Notebook on a nanobody against a BrnT family toxin

The most distinctive residue of this site is a glycine in a strand. With no side chain of its own, it leaves a shallow place where a binder can come close to the strand, and apolar neighbors on either side offer grease to hold on to. The target is a BrnT family toxin from bacteria, the toxin half of a toxin-antitoxin pair. The binder is a nanobody, numbered sequentially along the chain shown rather than by an antibody scheme. Every structure and every outcome below came out of a prediction model; nothing was measured at the bench.

Target sequence: MFEWDENKASLNLKKHGISFEKTQSCFSDPGIVMGHDLSHSGNEDRYIGIAKSEAGRILTFIFTIRRARNGKETFRIISSRQASSKERKAYPR

Starting nanobody sequence: EVQLVESGGGLVQPGGSLRLSCTTSTSDFKDDSLGWYRQAPGKQRELVASIIEGPITKYADSMKGRFTISRDNARNTVFLEMNNLTTEDTAVYYCNAFPDEDDDDYDFYWGQGTQVTVSS

The glycine is target G35. In the starting model, binder S33, I52 and F98 all rested on it. Binder F108 filled an apolar patch made by target V33, M34, I48, I50 and A90. Further along CDR3, binder D105, Y106 and D107 met the target helix carrying K86 and E87, while binder D100 and E101 reached target S39. Framework residues held the target's P30 and its tail at P92 and R93. Each variant below was compared with the parent sequence, meaning the best design up to that point.

Variant 1 combined S33P in CDR1 with E101Q in CDR3, and it was a poorer predicted binder than the parent sequence. Binder S33 had sat against target G35, its side chain hydrogen-bonded to the backbone of target H36; the backbone of binder E101 had bonded to target S39. The model could not place the variant reliably, so its new contacts are unknown. Proline's rigid ring may suit this close approach badly, but the pair does not show which replacement did the harm. The parent sequence stayed.

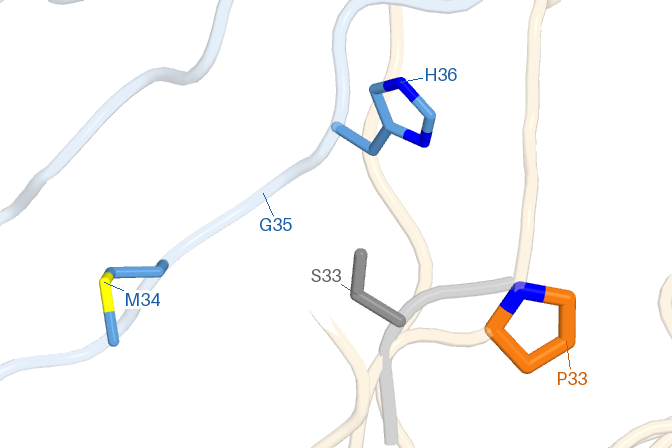
S33P in close-up, with the old side chain gray, the new one orange and target residues M34, G35 and H36 blue. These views use one predicted model apiece and draw its polar contacts as dashes; the text counts only contacts that most of the models share.

Variant 2 carried D104W and Y106P, both in CDR3, and was predicted to impair binding. Binder D104 had only grazed target H40. Binder Y106 had done far more, hydrogen-bonding to target D37 and lying over I48, T60, I62 and E87. Proline has neither the ring nor the hydroxyl for that work, a likely part of the loss, though D104W changed at the same time and the placement was uncertain. The parent sequence was kept.

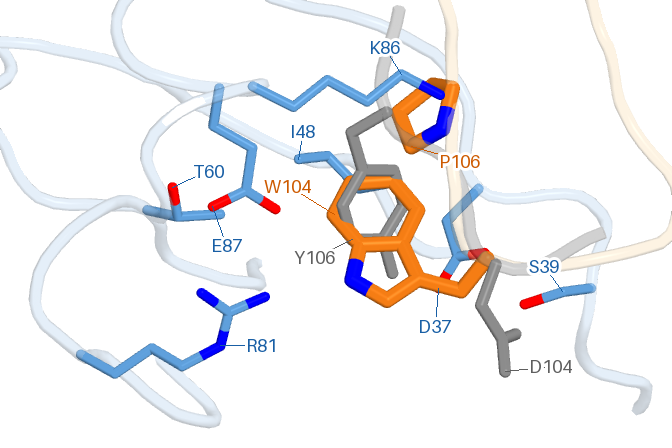
Y106P and D104W in close-up, with target residues D37, S39, I48, T60, R81, K86 and E87.

Variant 3 was the single replacement D31M in CDR1, and predicted affinity decreased. Binder D31 had made only slight contact with target L38. An apolar methionine might have been expected to suit that leucine, yet no dependable placement came back, and the parent's contacts do not explain the drop. The parent sequence remained in place.

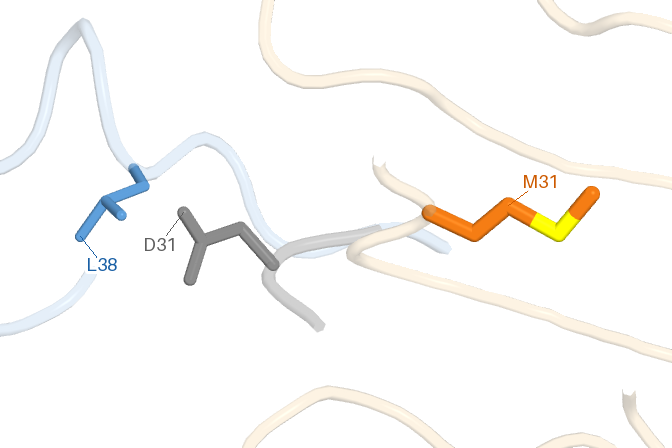
D31M in close-up, the variant laid onto the earlier design's pose, with target residue L38.

Variant 4 paired N96D with D105L in CDR3 and was inferior to the parent sequence by the score. Binder N96 had lightly met target V33, and binder D105 had lain against target K86. Leucine cannot offer that lysine a negative charge, which may have cost something. N96D, however, put a new charge near a valine, and the two effects cannot be separated. The parent sequence stood.

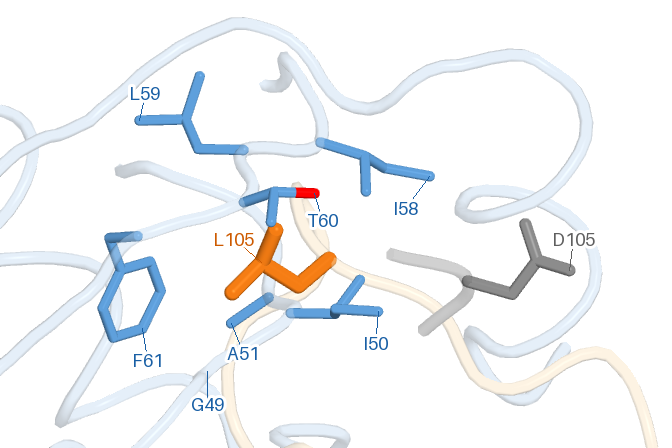
D105L in close-up, the variant laid onto the earlier design's pose, with target residues G49, I50, A51, I58, L59, T60 and F61.

Variant 5 brought together E53T in CDR2 and D107S in CDR3, and it was predicted to stabilize the complex by a large margin. Binder E53 had touched target H36 and Y47, with a hydrogen bond to Y47, but its negative charge sat close to target D45. T53 kept the H36 and Y47 contacts without the charge. Binder D107 had formed a salt bridge with target K86; S107 held a hydrogen bond there instead. Relief of the repulsion near D45 is a plausible reason, though the replacements were not tested apart. Binder K58 also gained a salt bridge with target E73. Both replacements were carried forward into a new parent sequence.

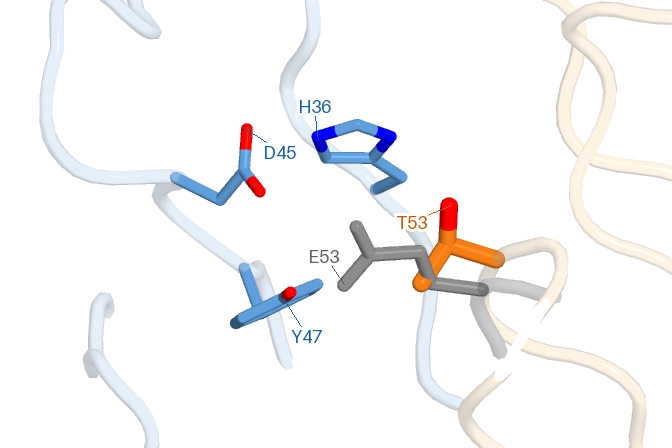
E53T in close-up, with target residues H36, D45 and Y47.

Variant 6 joined I56E in CDR2 to Y106M in CDR3, and predicted affinity decreased greatly. Binder I56 had nestled against target Y47 and I65, while Y106 still spanned D37, I48, T60, I62 and E87 and now also bonded to E87 through its backbone. Glutamate places a charge where an apolar side chain had been, and methionine lacks tyrosine's ring and hydroxyl. Either could have contributed; without a reliable placement, their shares stay open. The parent sequence was retained.

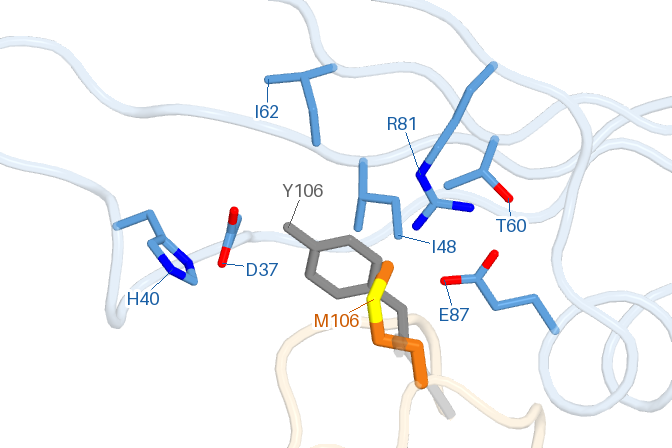
Y106M in close-up, the variant laid onto the earlier design's pose, with target residues D37, H40, I48, T60, I62, R81 and E87.

Variant 7 combined I52F in CDR2 with D105W in CDR3 and was predicted to bind about as well as the parent sequence. F52 covered the same target residues as I52 had: M34, G35 and Y47. W105 still lay against target K86 and E87, but the hydrogen bond from D105 to target S84 was gone, along with the like charge near E87. Tryptophan's large surface may have made up for the missing acid. With no gain to show, the variant was not adopted.

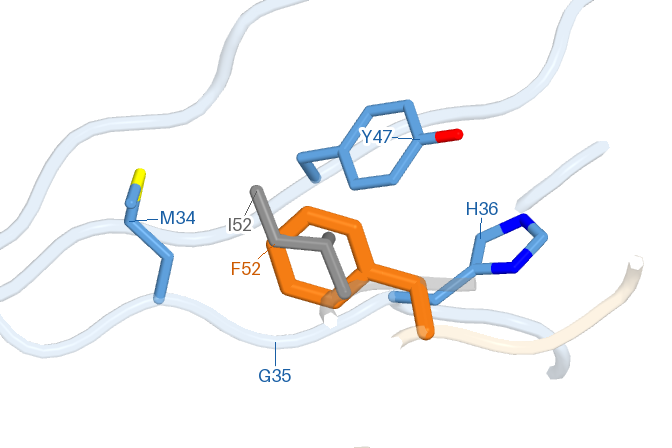
I52F in close-up, with target residues M34, G35, H36 and Y47.

Variant 8 was D100S alone, in CDR3, and it left predicted affinity essentially unchanged. Binder D100 had rested on target L38 and S39, its side chain bonding to both the backbone and the side chain of S39, yet it also sat near the like charge of target D37. S100 only brushed L38. Losing the bonds and losing the repulsion may have roughly cancelled. The parent sequence was kept.

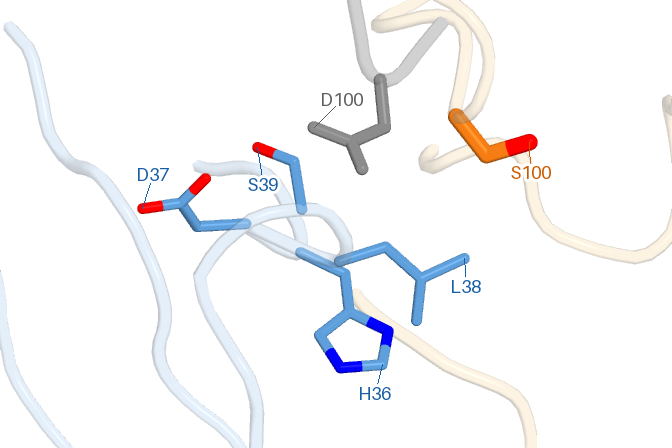
D100S in close-up, with target residues H36, D37, L38 and S39.

Variant 9 carried D104T and D105F, neighbors in CDR3, and was predicted to destabilize the complex strongly. Binder D104 had slight contact with target R81 and E87; D105 had bonded to target S84 and lain along K86 and E87. The pair removed two negative charges beside the basic residues R81 and K86, a reasonable suspect, but the model gave no trustworthy placement and no way to divide the blame. The parent sequence stayed.

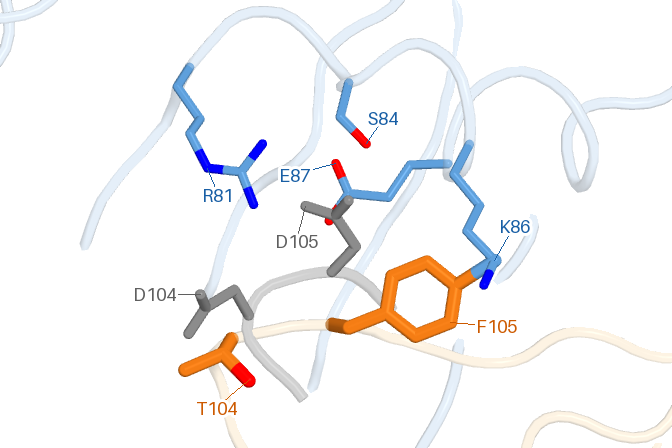
D105F and D104T in close-up, with target residues R81, S84, K86 and E87.

Variant 10 was the single replacement F108Y in CDR3, a far poorer predicted binder than the parent sequence. Binder F108 had been surrounded by target V33, M34, G35, I50 and A90. Tyrosine keeps the ring and adds one hydroxyl, so the likely problem is a polar group pushed into an apolar patch. The variant itself could not be placed with confidence. The parent sequence held.

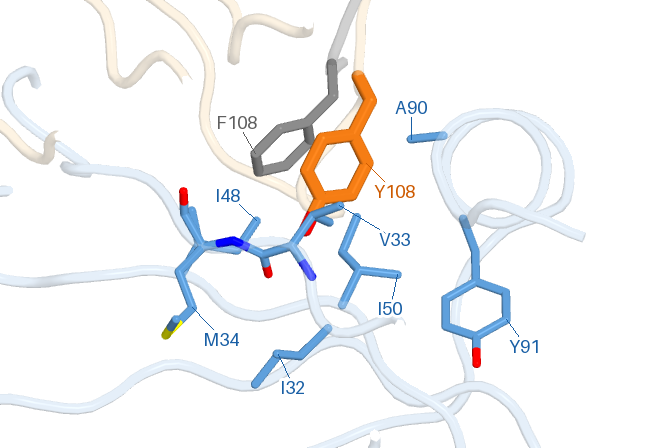
F108Y in close-up, the variant laid onto the earlier design's pose, with target residues I32, V33, M34, I48, I50, A90 and Y91.

Variant 11 was F98S, also alone in CDR3, and it was predicted to impair binding severely. Binder F98 had lain across target G35, H36 and I48. Serine is too small to cover that area, and the loss of broad aromatic surface probably explains the result, though the new placement was unreliable. The parent sequence was unchanged.

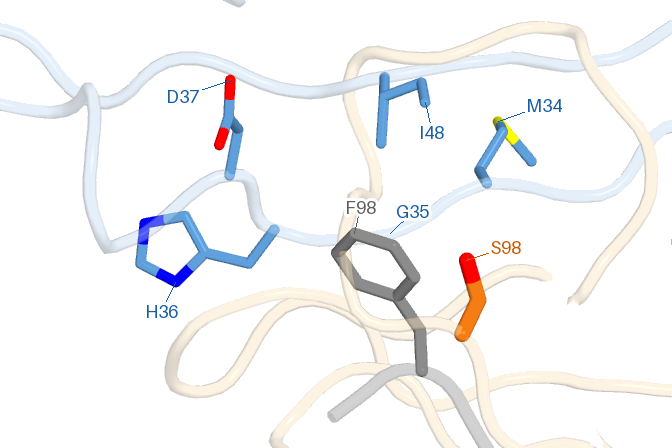
F98S in close-up, the variant laid onto the earlier design's pose, with target residues M34, G35, H36, D37 and I48.

Variant 12 paired I52L in CDR2 with F108I in CDR3 and was superior to the parent sequence by the score. L52 met the same target residues as before: M34, G35 and Y47. I108 kept V33, I50 and A90 but gave up M34 and G35. Meanwhile binder F98 gained contact with V33, M34 and I50, while losing H36. A smaller apolar residue at 108 may have let F98 share the patch, though I52L was never separated from it. Both replacements were carried forward.

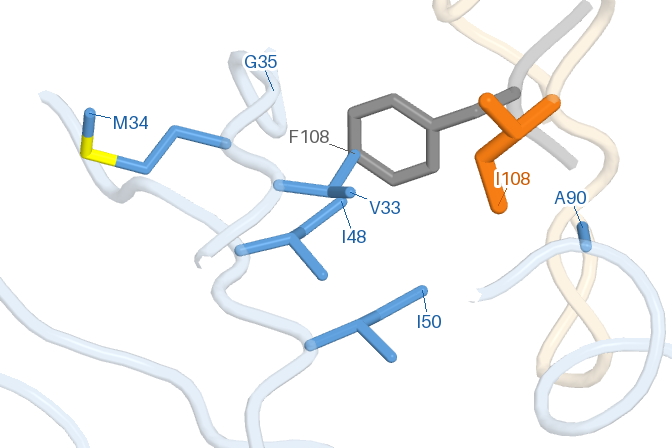
F108I in close-up, with target residues V33, M34, G35, I48, I50 and A90.

Variant 13 combined K30R in CDR1 with D105S in CDR3, and predicted affinity fell. Binder residue 30 had no lasting target contact before or after. S105 preserved the bond to target S84 and the backbone bond to K86, but no longer lay against K86. Loss of the acid beside that lysine is the likelier cause, without being proved by the pair. The parent sequence remained.

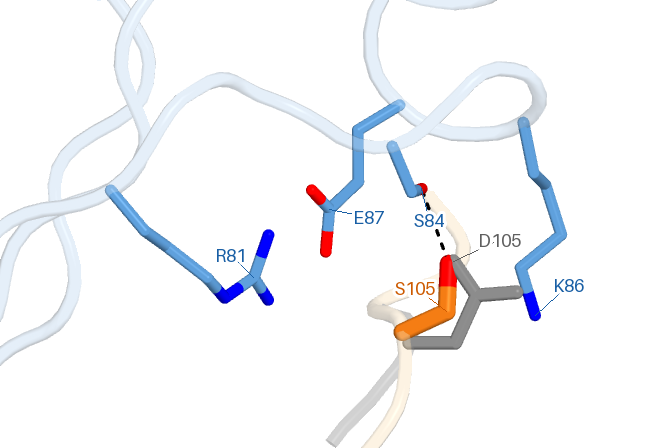
D105S in close-up, with target residues R81, S84, K86 and E87.

Variant 14 was S33A alone, in CDR1, and was predicted to improve binding. Binder S33 had rested on target G35 and bonded to the backbone of H36. A33 gave up that bond and sat against both G35 and H36. A small, apolar side chain seems to suit this close contact better than a hydroxyl. The replacement was carried forward into a new parent sequence.

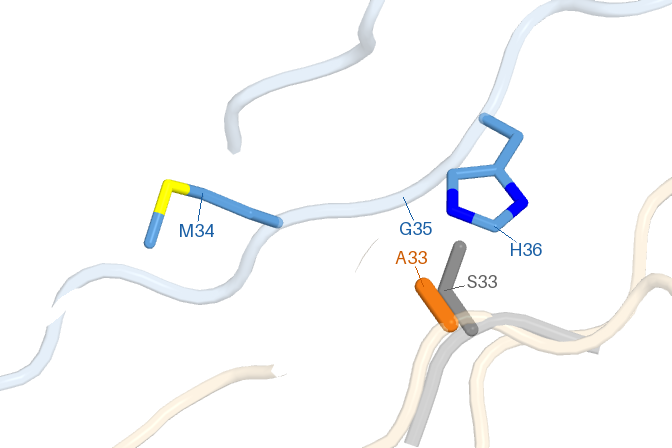
S33A in close-up, with target residues M34, G35 and H36.

Variant 15 was F98L, a single replacement in CDR3, and it was predicted to destabilize the complex by a large margin. Binder F98 had reached target V33, M34, G35, I48 and I50; L98 kept only G35. Leucine is apolar too, so greasiness alone was evidently not enough, and the ring's breadth appears to matter. The parent sequence was retained.

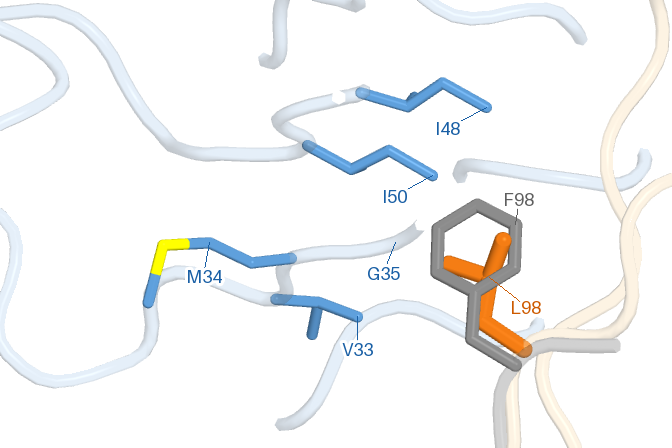
F98L in close-up, with target residues V33, M34, G35, I48 and I50.

Variant 16 joined D104G and D105S in CDR3 and was a poorer predicted binder. The backbone of binder D104 had bonded to target R81, and G104 made no lasting contact. S105 merely skimmed target K86, without the earlier bonds to S84 and K86. Fewer polar contacts along the helix fit the decline, but the two replacements cannot be told apart. The parent sequence stayed.

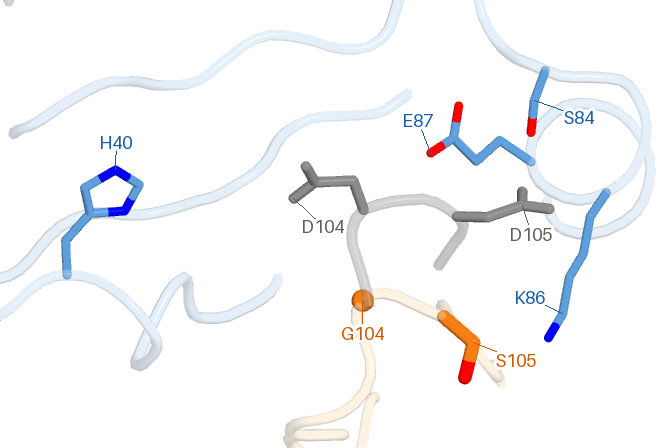
D105S and D104G in close-up, with target residues H40, S84, K86 and E87.

Variant 17 combined D32N in CDR1 with D105S in CDR3, and predicted affinity dropped sharply. Binder residue 32 had slight contact with target H36 both before and after. S105 kept its bond to target S84 and its contact with K86, losing the backbone bond to K86. Those modest changes do not account for so large a fall. The parent sequence was not replaced.

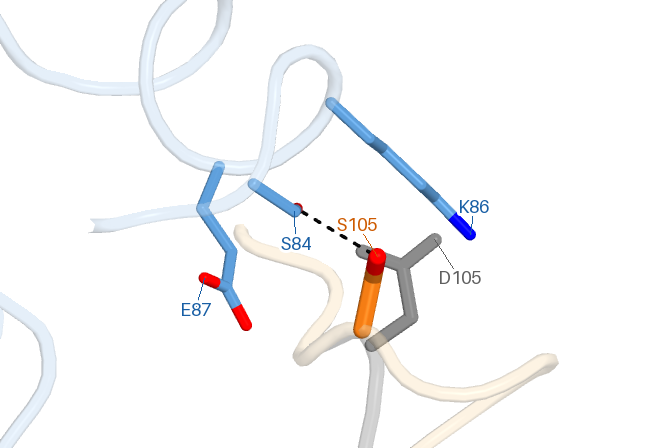
D105S in close-up, with target residues S84, K86 and E87.

The overall best was therefore the sequence from variant 14, with S33A, I52L, E53T, D107S and F108I relative to the start. It was predicted to bind far better than the starting design.

Final nanobody sequence: EVQLVESGGGLVQPGGSLRLSCTTSTSDFKDDALGWYRQAPGKQRELVASILTGPITKYADSMKGRFTISRDNARNTVFLEMNNLTTEDTAVYYCNAFPDEDDDDYSIYWGQGTQVTVSS

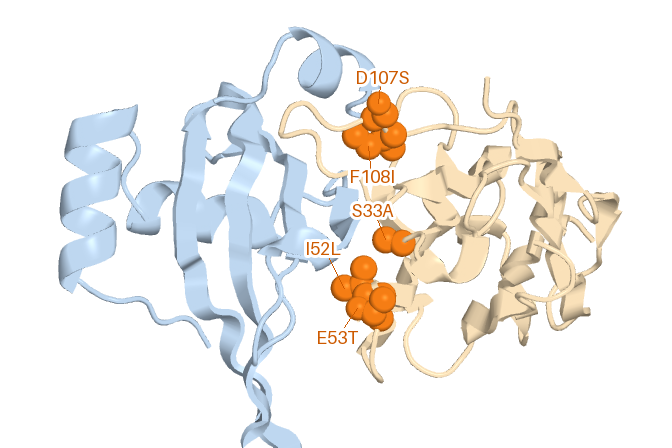
The whole final complex, with the target pale blue, the binder pale orange and the side chains that differ from the start shown as orange spheres.

What this target wants, as far as the predictions go, is a close apolar fit over the strand around G35 and a polar, partly acidic edge along the helix at K86. The clearest demand is phenylalanine at binder 98: serine and leucine each failed badly there on their own. Binder 108 should be apolar; tyrosine was strongly disfavored, and isoleucine was accepted as part of an improved pair. At binder 33 the predictions favor small, apolar alanine, while proline appeared only in a losing pair. Binder 52 accepted leucine in a better pair and phenylalanine in a neutral one, so an apolar side chain seems the need.

Near target D45, uncharged threonine at binder 53 looks preferable to glutamate, and serine at 107 can bond with K86, but that credit is shared. Aspartate at 105 is the safer choice: leucine, phenylalanine and serine all appeared in losing pairs, and tryptophan in a neutral one, never alone. Changes at 104 also lost, always in company. Tyrosine at 106 and isoleucine at 56 are best kept, with the same caution. Aspartate at 31 is favored over methionine for reasons the contacts do not show, while position 100 tolerated serine. The framework contacts with P30, P92 and R93 persisted but were never tested by replacement. Above all, the predictions advise against trimming the ring at 98, adding a hydroxyl at 108, or placing a negative charge near D45.